Nanobody design against a MADF domain-containing protein

The target was a MADF domain-containing protein from Endopterygota, possibly a single domain of it: MSSKEGDLYQQLFLAYKGSHADLPAQLCRKNANEIWKSAKEKLKNKEKFKEHINDVIRKFKVKATKKKATMLSYFTQRGVSPSRLRYDGI

The starting binder was a nanobody, numbered sequentially along its chain rather than by an antibody scheme: EVQLQASGGGLVQPGGSLRLSCAASGITFSTYSMSWYRQAPGKQREVVATILRDGSTDYQDSVEGRFTISRDMAKNTVYLQMNSLKPEDTAVYFCNARLITISDEEYWGQGTQVTVSS

Backbone model:
Amino acid sequence: MSSKEGDLYQQLFLAYKGSHADLPAQLCRKNANEIWKSAKEKLKNKEKFKEHINDVIRKFKVKATKKKATMLSYFTQRGVSPSRLRYDGI
Amino acid sequence: EVQLQASGGGLVQPGGSLRLSCAASGITFSTYSMSWYRQAPGKQREVVATILRDGSTDYQDSVEGRFTISRDMAKNTVYLQMNSLKPEDTAVYFCNARLITISDEEYWGQGTQVTVSS
């Protein structure tokens, strides 16, 4: 894996982890590996592979932002402190 | 329709064993990561064991060496073998199927109670 490709992988891992706060980091890494490996198997063209991974990264970041916005809206509407979010469950 | 049917819970003494089963319909295991979660009273639901699409596994530190996740692809069933059970393992156990993609599609079974008491 080239150093530029390794940087892209790290971005994927961090984006995945940021949208999956309920999962341990080790499992997030294994799941990111699965996404990466699957994309490599399906997308032999290097440019299409990068476009796909960047699209996946963007979508996970959007998902994490929507989670934050939803939680903030919930707090504002109900006056609940952020510390109570840890008890909402799945 | 996707359904996950968990079973095998019960009451057991410390040091005992139980085997949980989760039969799936409406999905094919080869495309999903399968997990067992547990939730004890007053605690957050936590992932305990996972078997990934490629067959590799991941365990919570507190259960590693005592619990074994496995699957039977022909029966579309995932198992959790729980050995050397401790009172702290008392919880409702849930099976979970997650499609590891951007959609992050996820399905849950109903819980099965595991109680470890002397």

All structures and binding effects described here were predicted by computation, not measured in a laboratory.

Introducing D58Y/I100L into the binder increased its predicted affinity for the target. In CDR2, Asp58 had hydrogen-bonded to target Gln26 and formed a salt bridge with Lys30. Tyr58 gave up those bonds but lay against Pro24, Gln26, Leu27 and Lys30, a partly nonpolar patch that probably suited a broad ring. In CDR3, Leu100 kept the contacts of Ile100 with target Asn31 and Glu34 but lost Ile35. The two effects could not be separated, and this mutant became the current lead.

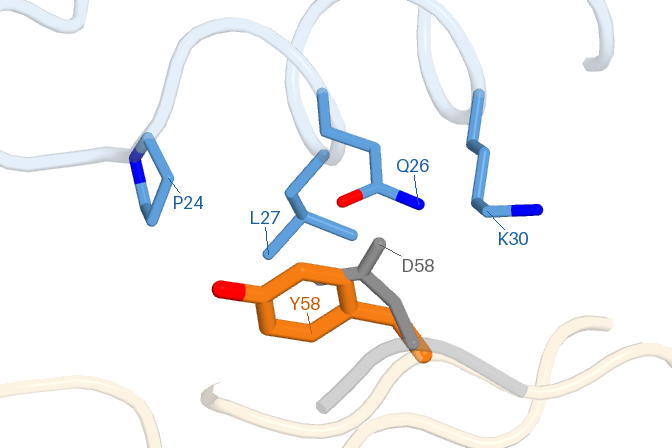
D58Y beside target Pro24, Gln26, Leu27 and Lys30, with the old side chain gray, the new one orange and target residues blue. The close-ups each come from a single predicted structure, whose polar contacts are dashed; the description keeps to bonds found in a majority of the models.

The model suggested that R53Y/L100D left affinity far lower than before, and the mutant could not be placed reliably on the target. Arg53 in CDR2 had formed salt bridges with target Glu34 and Glu41, which tyrosine cannot do, while Asp100 put a negative charge where leucine had touched Glu34. Both changes plausibly clashed with the needs of this acidic stretch of helix.

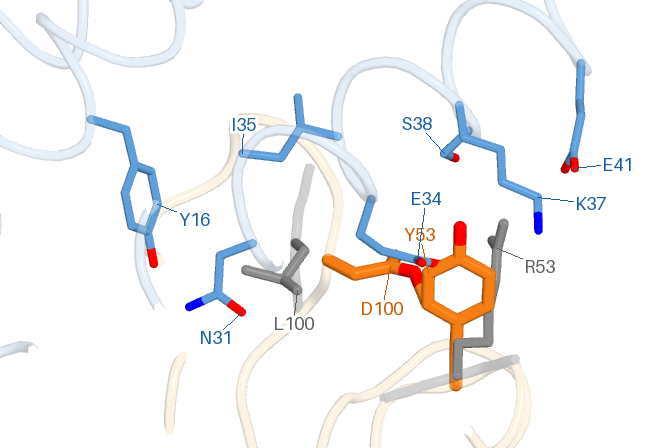
R53Y/L100D laid onto the earlier pose, near target Asn31, Glu34, Ile35 and Glu41.

For the I102E/D104F mutant, predicted affinity declined. Ile102 in CDR3 had rested against target His52, Asp55, Val56 and Lys59, whereas Glu102 reached only Lys59. Phe104 kept the contact of Asp104 with target Phe60 but lost its hydrogen bond to His20 and salt bridge to Lys63. Either the reduced nonpolar contact or the missing polar bonds could have been responsible.

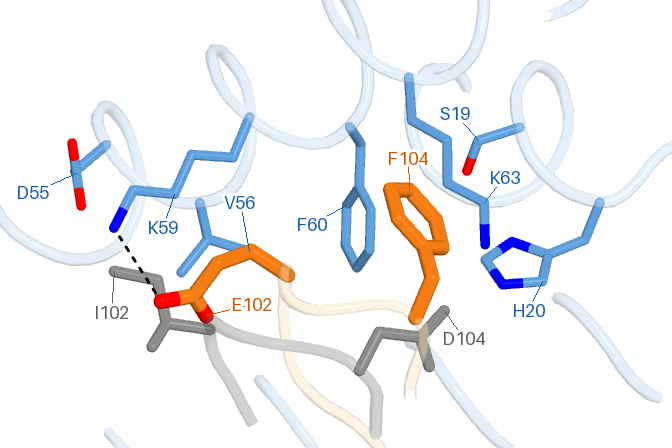
I102E/D104F near target His20, Val56, Lys59, Phe60 and Lys63.

In terms of predicted binding, Y58V was a step backward from the current lead. Valine still touched target Gln26, Leu27 and Lys30 but no longer reached Pro24, and binder Arg53 also lost its close packing against Glu34. This single substitution suggested that the reach of the tyrosine ring mattered, beyond simply being hydrophobic.

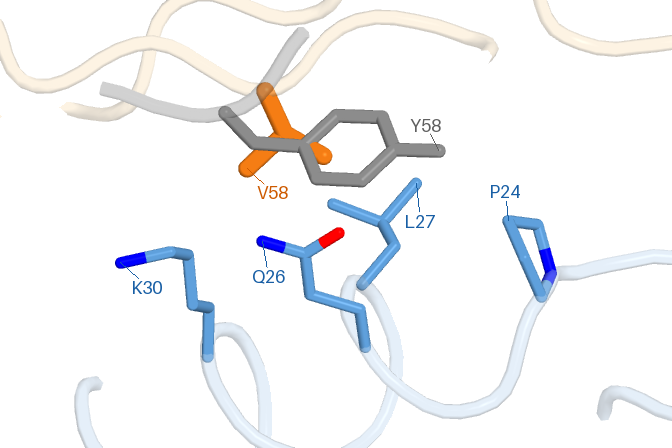
Y58V beside target Pro24, Gln26, Leu27 and Lys30.

With Y58D/L99R, the modelled association with the target deteriorated sharply, leaving no dependable pose. Restoring Asp58 removed the ring that had covered target Pro24 and Leu27, and Arg99 added a positive charge at a CDR3 position that had made no stable contact. The starting binder had docked with Asp58, so that reversal alone seemed an incomplete explanation.

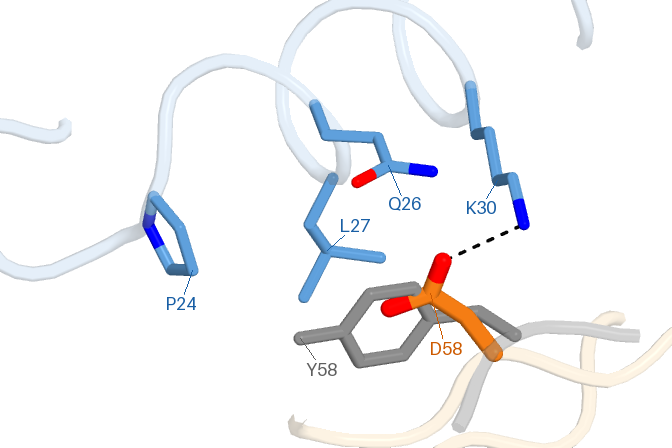
Y58D beside target Pro24, Gln26, Leu27 and Lys30.

Introducing D54Q/D104H decreased the predicted affinity. Asp54 in CDR2 had sat near the like charge of target Glu34 but also formed a salt bridge with Lys37, which Gln54 only grazed. His104 touched target Ile35 in place of His20, Phe60 and Lys63. The binder shifted, and its Ile102 left Val56 and Lys59 for Lys42. Any relief of repulsion apparently failed to offset these losses.

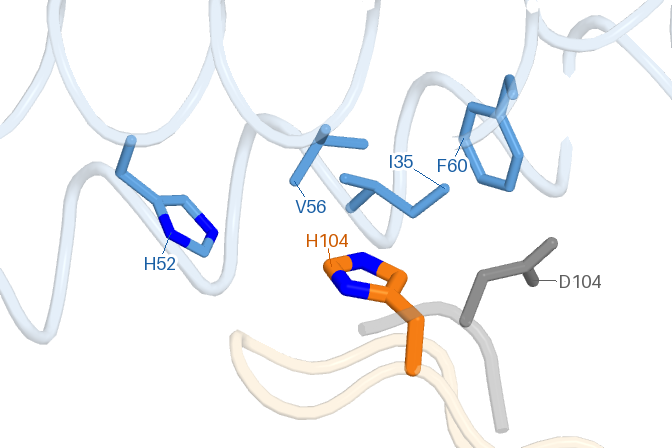
D104H, with the old binder laid onto the new pose, near target Ile35, His52, Val56 and Phe60.

The model suggested that R98Y left affinity far below that of the current lead, with no trustworthy placement of the binder. Arg98 in CDR3 had only brushed target Tyr16, His20, Leu23 and Asn31, so its contacts did not explain a loss this large. A rigid ring may have fitted poorly there, or the arginine may have supported the loop's shape.

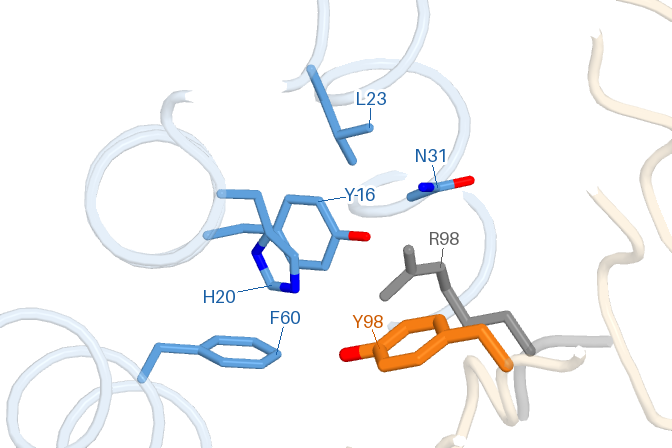
R98Y near target Tyr16, His20, Leu23, Asn31 and Phe60.

For the R53K/D104S mutant, predicted affinity fell steeply, and again no reliable complex emerged. Lysine kept the charge of Arg53 but lacked the broad guanidinium group that had engaged target Glu34 and Glu41. Serine was shorter than Asp104 and could not form its salt bridge with Lys63. Weakening two separate polar sites together may have been too much.

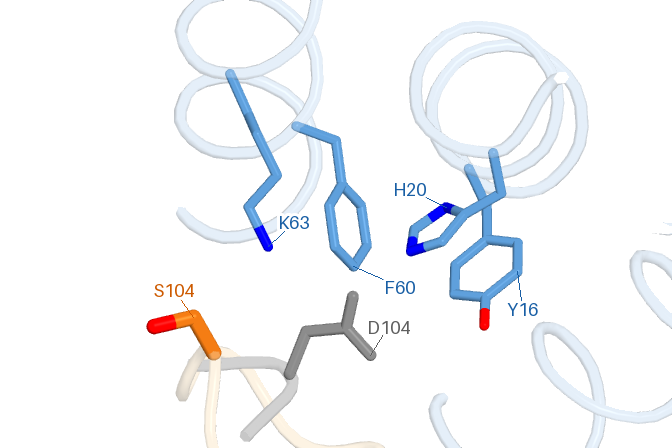
D104S laid onto the earlier pose, near target Tyr16, His20, Phe60 and Lys63.

In terms of predicted binding, D104Q was neither a gain nor a loss, and the current lead kept Asp104. Glutamine stayed against target Phe60 without the bonds to His20 and Lys63. Binder Val47 gained contact with Leu23 and Leu100 with Ile35, while Ile102 lost Val56 and Lys59. The charge at position 104 therefore appeared dispensable, which cautioned against blaming it alone for the earlier losses.

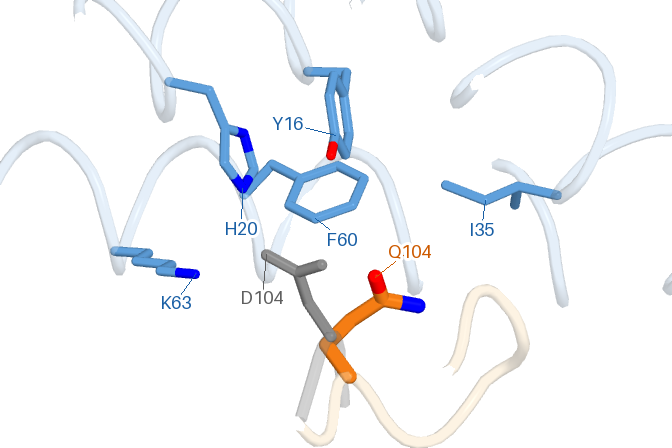
D104Q near target Tyr16, His20, Ile35, Phe60 and Lys63.

With L52V/L100I, the modelled association seemed to deteriorate. Leu52 in CDR2 had lain against target Lys30 and Glu34, but the shorter valine only skimmed Leu27 and Asn31. Ile100 traded Glu34 for Ile35. The binder moved, gaining a hydrogen bond from framework Tyr37 to target Asp22 but losing contacts that included Val47 with Leu27 and Asp54 with Lys37. Poorer reach at position 52 may have contributed.

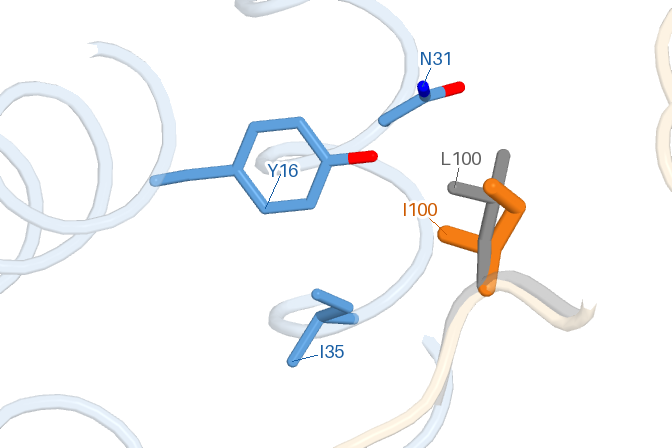
L100I, with the old binder laid onto the new pose, near target Tyr16, Asn31 and Ile35.

Introducing D54P/L100Y lowered the predicted affinity. Tyr100 added a hydrogen bond to target Asn31 and a contact with Ile35. Pro54 rested against Glu34 but gave up the salt bridge to Lys37, and binder Arg53 no longer packed against Glu34. Proline may have constrained CDR2 unfavorably, or the ring may have been too bulky despite its extra contacts.

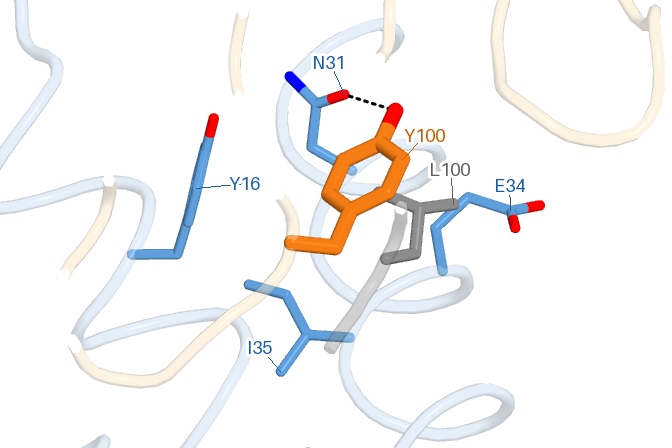
L100Y near target Tyr16, Asn31, Glu34 and Ile35.

The model suggested that L99D/I102M left affinity higher than before. Position 99 made no lasting contact as either residue. Met102 kept target His52 but exchanged Asp55, Val56 and Lys59 for Ala39, Lys42 and Leu43, and formed backbone hydrogen bonds with Ser38 and His52. Its flexible, nonpolar side chain probably fitted this site better than branched isoleucine, although Asp99 could have helped indirectly. Binder Arg98 gained a hydrogen bond to target Tyr16, while the salt bridges from Asp54 and Asp104 were lost. Both substitutions entered the current lead.

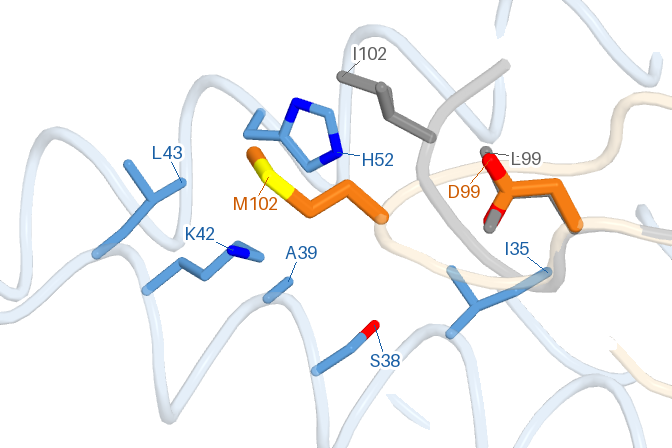
L99D/I102M, with the old binder laid onto the new pose, near target Ser38, Ala39, Lys42, Leu43 and His52.

For the L100V mutant, predicted affinity held steady, and Leu100 was retained. Valine still touched target Asn31 and Glu34. It lost the side-chain contact with Ile35, and its backbone bonded to that of Ile35 instead of to Ser38. Binder Val47 and Thr50 lost Leu27, while Tyr37 gained Asp22. A smaller aliphatic residue thus seemed tolerable here.

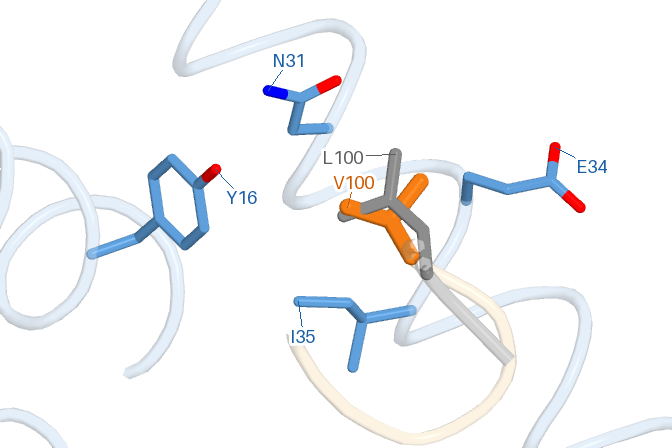
L100V near target Tyr16, Asn31, Glu34 and Ile35.

In terms of predicted binding, T31N was an improvement over the current lead, and it was carried forward. Neither threonine nor asparagine at this CDR1 position made stable contact with the target, so the contacts offered no explanation. An indirect effect on loop shape was possible.

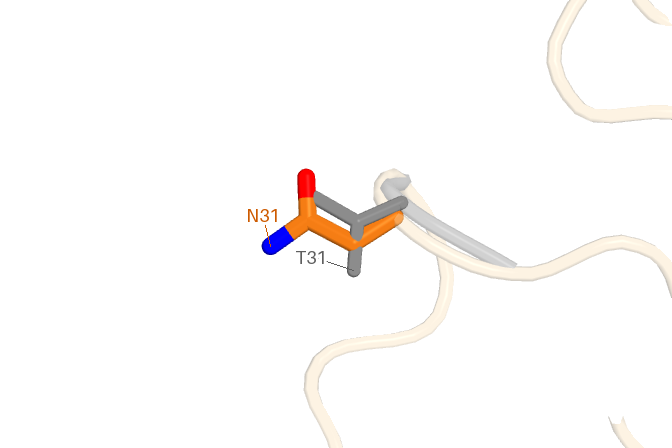
T31N, with the old binder laid onto the new pose and no target residue close enough to be drawn.

With L100F/Y107I, the modelled association seemed to weaken. Phe100 touched the same target residues as leucine, Asn31, Glu34 and Ile35, and CDR3 position 107 had no steady contact before or after. However, the pose shifted: binder Thr101 lost its backbone bond to target Ala39, Met102 lost Ala39 and Lys42, and Asp54 approached the like charge of Glu34. The larger ring may have displaced the loop, though a role for Ile107 could not be excluded.

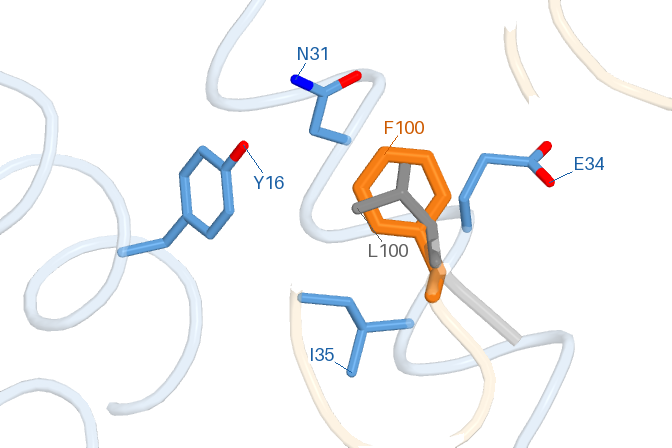
L100F near target Tyr16, Asn31, Glu34 and Ile35.

Introducing L52K increased the predicted affinity, and this mutant became the current lead. Leu52 had simply rested against target Lys30. With a shift in pose, Lys52 formed a hydrogen bond to Asn31 and a salt bridge with Glu34. A long, positively charged side chain evidently suited this polar, acidic surface better than a hydrophobic one.

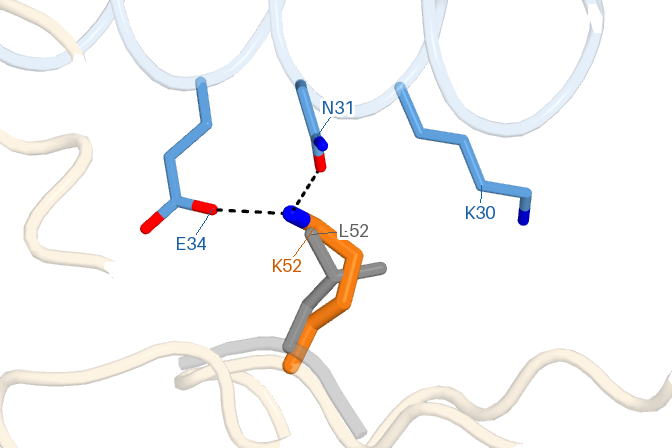
L52K near target Lys30, Asn31 and Glu34.

The model suggested that S33T left affinity where it was, and the substitution was not kept. Ser33 in CDR1 had made no stable contact, and threonine only grazed target Glu34. The extra methyl group apparently added little.

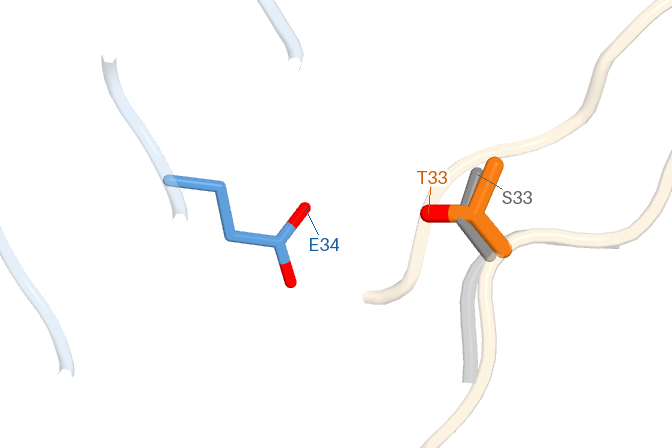
S33T near target Glu34.

For the Y58R/L100F mutant, predicted affinity dropped sharply, and the binder could not be positioned with confidence. Arg58 replaced the ring that had covered target Pro24, Gln26 and Leu27 with a positive charge, possibly unwelcome near Lys30. Phe100 again added bulk where leucine had fitted against Asn31, Glu34 and Ile35. Either could have contributed.

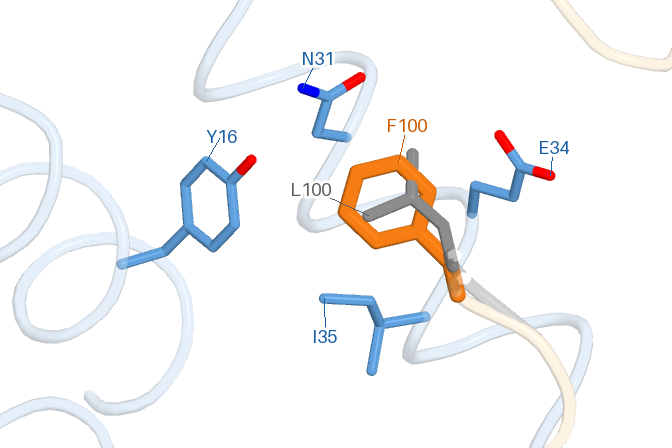
L100F laid onto the earlier pose, near target Tyr16, Asn31, Glu34 and Ile35.

The best design carried T31N/L52K/D58Y/L99D/I100L/I102M. It was predicted to bind far better than the starting nanobody, with a confidently modelled interface: EVQLQASGGGLVQPGGSLRLSCAASGITFSNYSMSWYRQAPGKQREVVATIKRDGSTYYQDSVEGRFTISRDMAKNTVYLQMNSLKPEDTAVYFCNARDLTMSDEEYWGQGTQVTVSS

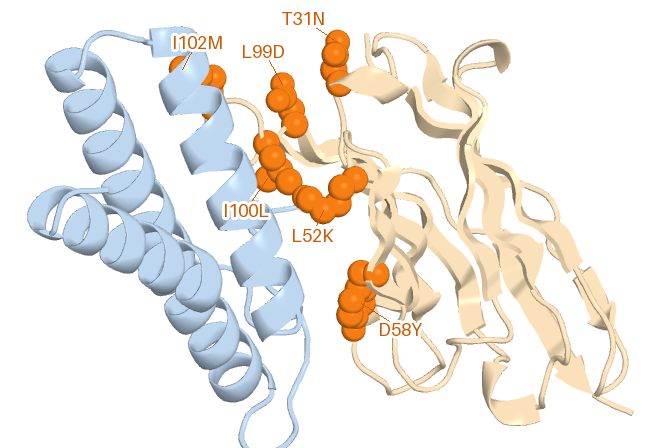
The final complex, with the target pale blue, the binder pale orange and side chains that differ from the start as orange spheres.

Overall, the predictions favored nonpolar cover for target Leu23, Pro24 and Leu27, supplied by binder Tyr37, Val47, Thr50 and the aromatic Tyr58. They favored positive charge facing target Glu34, from Lys52 and Arg53. In CDR3 they favored a modest aliphatic residue, leucine or valine, at position 100, backbone bonding from Thr101 to target Ser38 and Ala39, and flexible, nonpolar Met102 against Ala39, Lys42, Leu43 and His52. Binder Asp104 bonded to target Tyr16 and His20, though glutamine had served equally well in an earlier lead, and binder Glu106 paired with target Lys63. Binder Asn31 and Asp99 came with predicted gains but had no clear interface role.

The predictions argued most directly against valine at binder position 58 and tyrosine in place of Arg98. They also discouraged a charge at position 58, an aromatic or acidic residue at 100, glutamate at 102 and replacement of Arg53 or Asp54, although that evidence came only from paired substitutions.